Interviewer: The target is an alphaproteobacterial NIF system FeS cluster assembly NifU N-terminal domain-containing protein: MSDSDAALAALYQPRIREHAARVRADRRLATPDVTVTCRSPVCGSMLTLDLVFHEDKLAQVGWKARACTLGMASLGIVARAGIGQTENQIADVGRQLSALLQGETVAFPDPWGELDLFCAARTFPTRFGSIALPFQAIAQGFAEVN

The starting design is a 74-residue minibinder: SRAEMLREEIADQAMELKIFKRVSKNRRLIRRATRRFRRVRRRLLRYIRRREYSRGFRLAVRANQEFFEIRNDQ

Where do they meet?

Designer: Binder helix 1 faces the target's Leu8, Tyr12, Arg17, Thr69 and Arg127. Helix 3 lies along target loops and strands, around Cys43 to Ser45 and Ala65 to Cys68. All structures and binding outcomes here are computed, not measured.

Interviewer: What happens with A11E and N64Y together?

Designer: Predicted affinity falls sharply. Binder Tyr64 still touches target Cys43 but lacks asparagine's hydrogen bond to its backbone, and binder Glu9 loses its salt bridge to target Arg127. Position 11 makes no steady contact either way, though either swap could contribute.

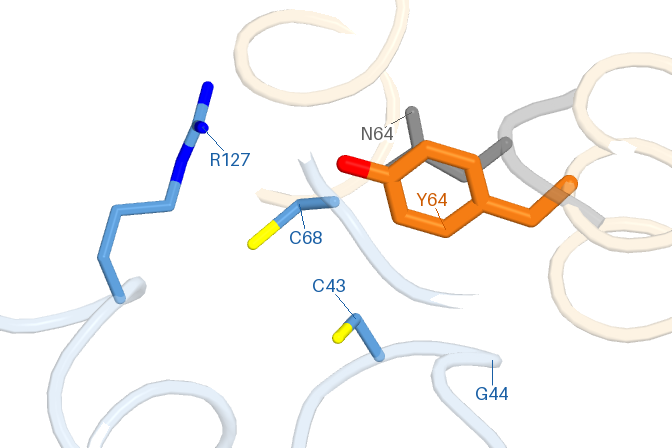
N64Y, with the old side chain gray, the new one orange, and target Cys43, Gly44, Cys68 and Arg127 blue. These views use one predicted model apiece and draw its polar contacts as dashes; a bond that most other predictions lack is treated as absent in the text.

Interviewer: And M15V with R22I?

Designer: This variant ranks better and becomes the running best. Binder Val15 keeps methionine's contacts with target Leu8 and Tyr12, while R22I removes a positive charge near target Arg17. Reduced repulsion is a plausible reason, but neither swap is isolated.

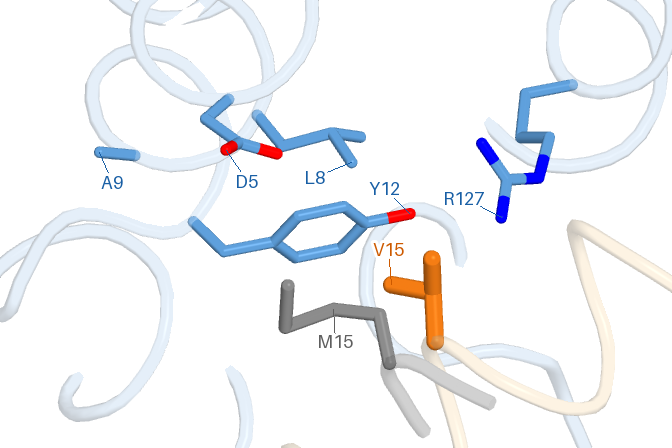
M15V beside target Leu8, Ala9 and Tyr12.

Interviewer: What about Q65E?

Designer: It scores below the running best. Both side chains rest against target Gly44, but binder Asn72 loses its contacts with target Arg24. The site may prefer a neutral amide, although the local contact doesn't show why.

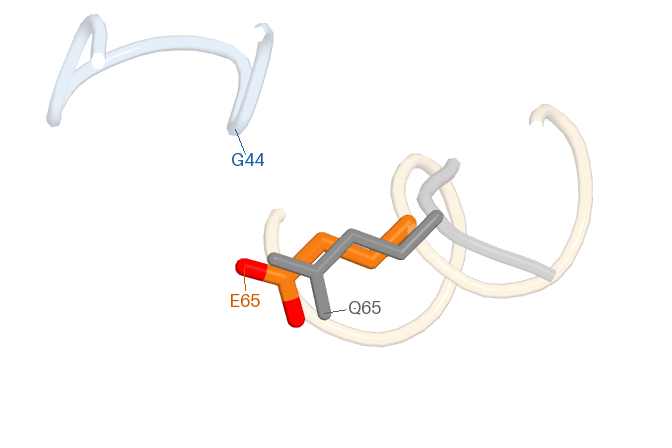
Q65E next to target Gly44.

Interviewer: How do V61N and E69L fare?

Designer: The calculation strongly disfavors them. Binder Asn61 hydrogen-bonds to the backbone of target Pro41 and Val42, which valine only grazes. However, binder Leu69 gives up glutamate's salt bridge to target Arg66, and leaving that charge unpaired may outweigh the gain.

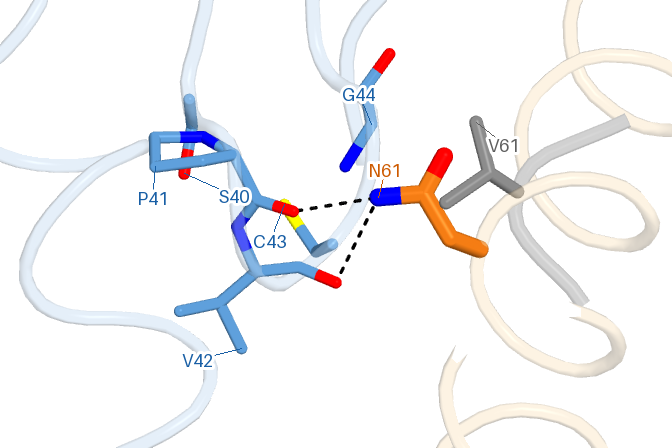
V61N alongside target Ser40 through Gly44.

Interviewer: What does I19E do?

Designer: It underperforms in silico. Binder Glu19 stays against target Tyr12 and gains a salt bridge to target Arg17, but loses isoleucine's packing against target Thr69. Helix 3 also sheds contacts, so the new charge pair apparently doesn't cover its costs.

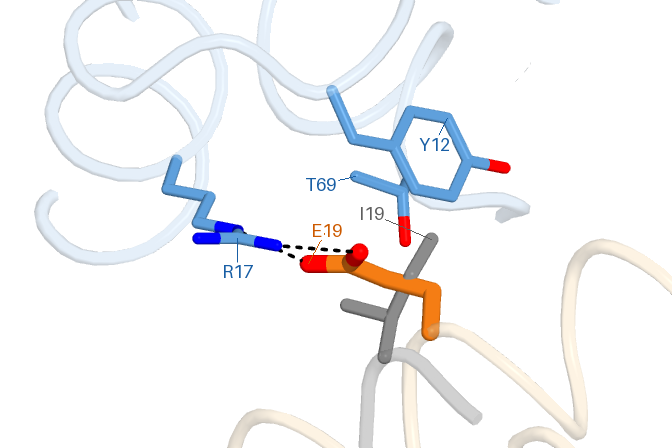
I19E among target Tyr12, Arg17 and Thr69.

Interviewer: And V15Q plus I19V?

Designer: The pair ranks worse. Binder Gln15 still meets target Leu8 and Tyr12, while Val19 trades target Thr69 for Arg17. A polar amide may suit that hydrophobic patch poorly, though the shorter residue at 19 could also matter.

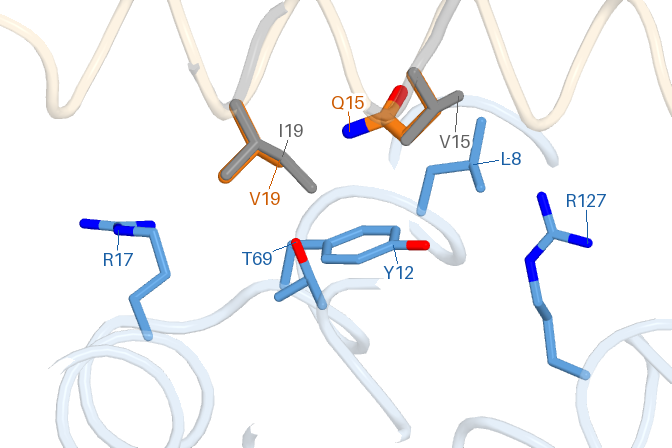
I19V and V15Q with target Leu8, Tyr12, Arg17 and Thr69.

Interviewer: What comes of E16F with E69D?

Designer: Predicted affinity drops steeply, and the binder docks differently. Its Phe16 cannot make glutamate's hydrogen bonds to target Thr69 and lies against target Cys43, Cys68 and Arg127. Binder Asp69 has no bridge to target Arg66, so two polar anchors disappear together.

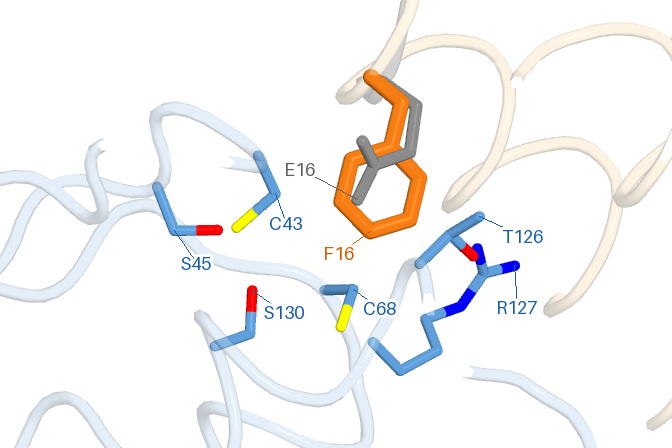
E16F near target Cys43, Cys68 and Arg127, with the old binder laid onto the new pose.

Interviewer: How about D12F?

Designer: Predicted affinity rises, and the swap is carried forward. Binder Asp12 has a hydrogen bond to target Thr126 and a salt bridge to Arg127. Phenylalanine gives up both to nestle among target Leu8, Tyr12, Phe124 and Arg127. Covering this largely hydrophobic surface is probably worth more than those polar links.

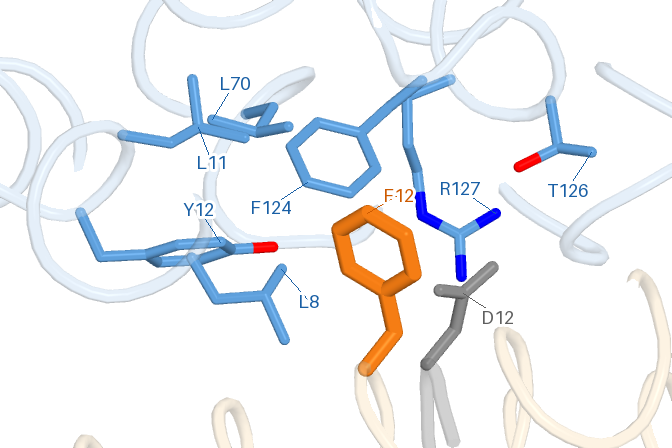
D12F amid target Leu8, Tyr12, Phe124 and Arg127.

Interviewer: What about V15M with E69S?

Designer: It outperforms the running best in silico and replaces it. The restored binder Met15 reaches target Ala9 as well as Leu8 and Tyr12. Binder Ser69 only brushes target Arg66, but binder Asp73 takes over the salt bridge, which may explain why losing glutamate is tolerated here. Neither swap can be credited alone.

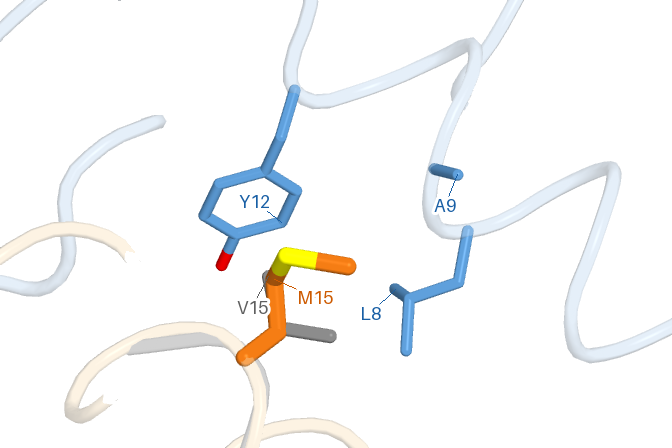
V15M facing target Leu8, Ala9 and Tyr12.

Interviewer: And E9D with I19N?

Designer: That variant ranks worse. Binder Asp9 preserves the salt bridge to target Arg127, whereas Asn19 loses most of isoleucine's contact with target Arg17. That points tentatively to position 19.

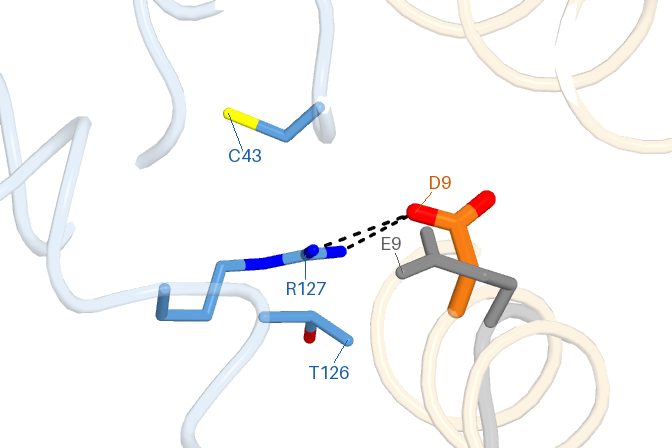
E9D near target Cys43, Thr126 and Arg127.

Interviewer: How does E16D compare?

Designer: It scores below the running best. Binder Asp16 still hydrogen-bonds to target Tyr12 and Thr69, but loses the bond to Thr69's backbone and the packing against Tyr12, Cys68 and Thr69. Since the charge is unchanged, glutamate's extra carbon of reach seems to matter.

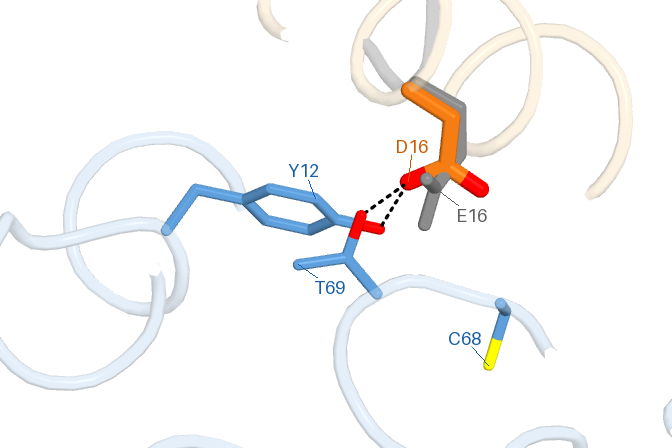
E16D beside target Tyr12, Cys68 and Thr69.

Interviewer: What does E8M do?

Designer: Predicted affinity is about the same, so the binder keeps Glu8. Either side chain leans on target Phe124, suggesting that this contact doesn't need a charge.

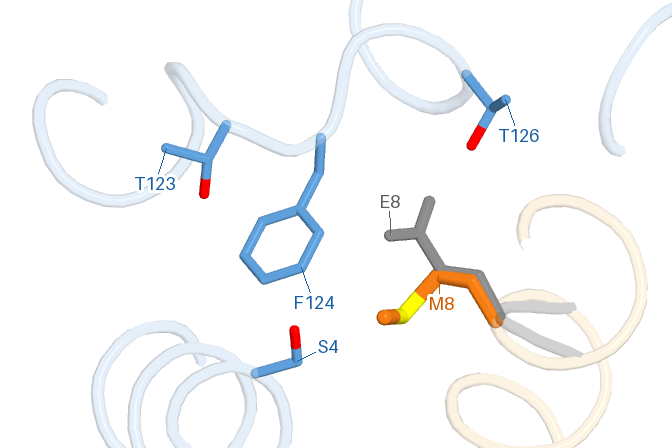
E8M with target Thr123, Phe124 and Thr126.

Interviewer: And E16I combined with I19E?

Designer: The variant ranks far worse. Binder Ile16 makes only glancing contact with target Tyr12 and Thr69, without glutamate's hydrogen bonds. Binder Glu19 picks up a bond to target Thr69, but apparently cannot replace that network.

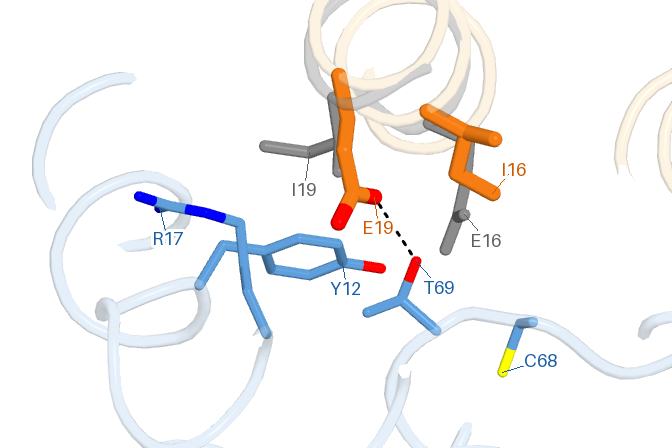
E16I and I19E near target Tyr12, Arg17, Cys68 and Thr69.

Interviewer: What happens with V61A and F68G?

Designer: Predicted affinity falls a long way. Binder position 61 remains peripheral, but Gly68 loses all of phenylalanine's packing against target Ser45, Arg66, Ala67 and Cys68. The missing ring is the likelier cause, and glycine may also loosen the helix.

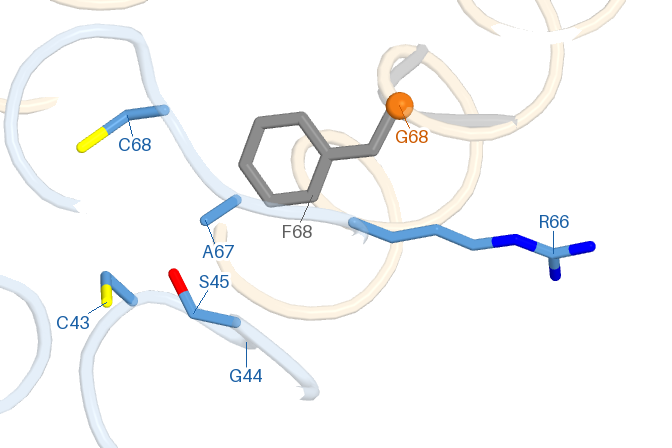
F68G opposite target Ser45, Arg66, Ala67 and Cys68.

Interviewer: How about F20D with R71V?

Designer: It is heavily disfavored by the calculation, and the binder shifts. Its Val71 loses arginine's hydrogen bond to the backbone of target Ala67 and its contact with target Met72. Binder position 20 has no stable target contact either way, but aspartate there might disturb the fold.

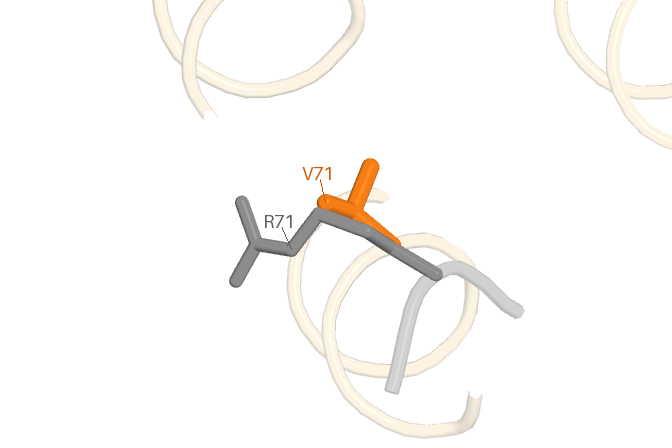
R71V, with the old binder laid onto the new pose.

Interviewer: And N64W?

Designer: It underperforms in silico. Binder Trp64 lies against target Cys43 and Cys68 but forfeits asparagine's hydrogen bond to the Cys43 backbone. As with tyrosine earlier, bulk seems a poor substitute for that bond.

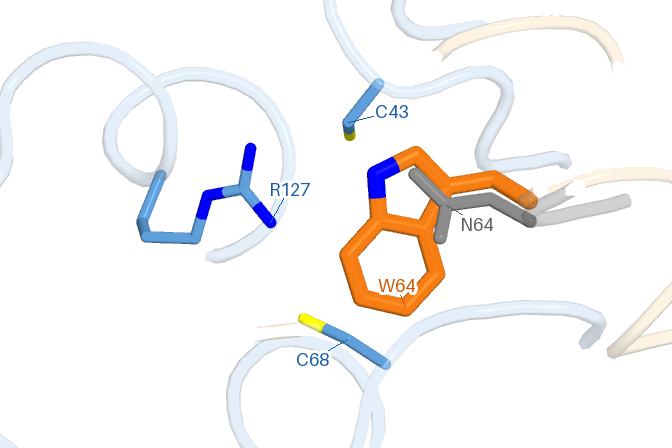
N64W next to target Cys43, Cys68 and Arg127.

Interviewer: What about F68L plus R71E?

Designer: They score far below the running best. Binder Leu68 keeps target Arg66 and Ala67 but misses Ser45 and Cys68. Binder Glu71 removes a like charge near target Arg24, yet loses the links to target Met72 and the Ala67 backbone. Either swap could drive the drop.

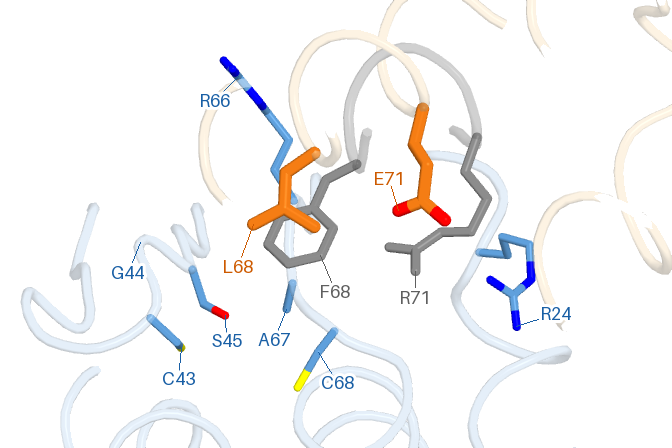
F68L and R71E with target Arg24, Ser45, Arg66, Ala67 and Cys68.

Interviewer: How does E16L fare?

Designer: It ranks far worse. The prediction cannot place this binder reliably, so there are no new contacts to interpret. Leucine cannot supply glutamate's hydrogen bonds to target Tyr12 and Thr69, which is a likely reason.

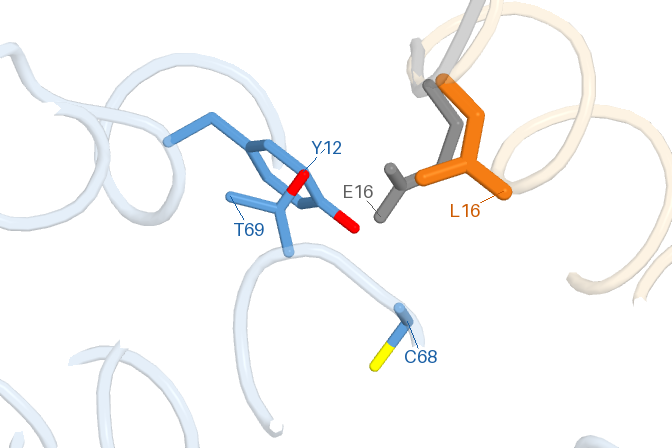
E16L laid onto the earlier design's pose, beside target Tyr12, Cys68 and Thr69.

Interviewer: And E9L with F68W?

Designer: Predicted affinity falls. Binder Trp68 adds target Cys43 and Gly44 to phenylalanine's contacts, but binder Gln65 loses its contact with that glycine. Binder Leu9 exchanges the salt bridge to target Arg127 for packing against target Cys43 and Thr126. Crowding or the lost charge pair could be responsible.

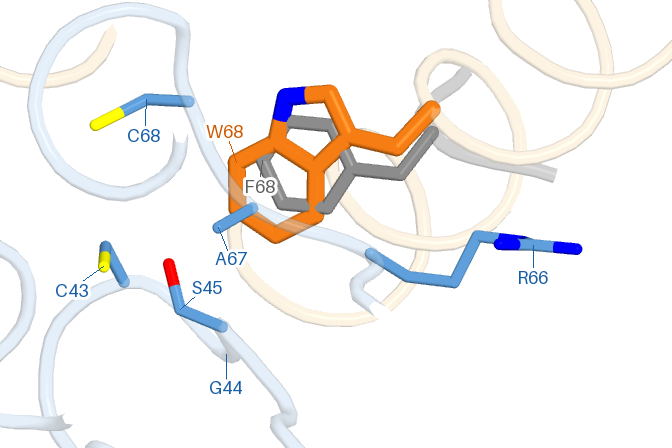
F68W alongside target Cys43 to Ser45 and Arg66 to Cys68.

Interviewer: Which design comes out best overall?

Designer: The one carrying D12F, R22I and E69S, with Met15 restored, which ranks far better than the start and has a confidently predicted interface: SRAEMLREEIAFQAMELKIFKIVSKNRRLIRRATRRFRRVRRRLLRYIRRREYSRGFRLAVRANQEFFSIRNDQ

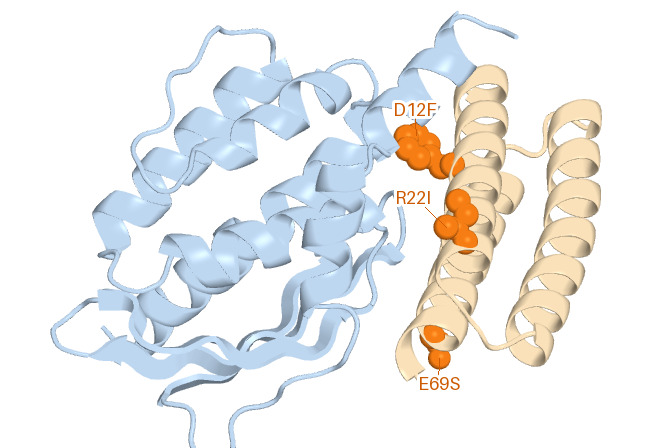
The whole final complex, target pale blue and binder pale orange, with side chains that differ from the start as orange spheres.

Interviewer: So what does this target want from a binder?

Designer: On binder helix 1, the predictions favor an aromatic ring at 12 against target Leu8, Tyr12 and Phe124, and glutamate at 16 to bond with target Tyr12 and Thr69. Single swaps support both, as well as isoleucine over glutamate at 19. Paired swaps suggest hydrophobic residues at 15 and 22.

On helix 3, they favor asparagine at 64 for the backbone of target Cys43, and neutral glutamine at 65. With less certainty, because the swaps are paired, they favor phenylalanine at 68, arginine at 71 for the backbone of target Ala67, and an acid at 69 or 73 to meet target Arg66.

They disfavor shortening binder Glu16 or making it hydrophobic, putting bulky rings at 64, and shrinking the side chains at 68 and 71. A new salt bridge or a larger side chain should always be weighed against the contacts it displaces.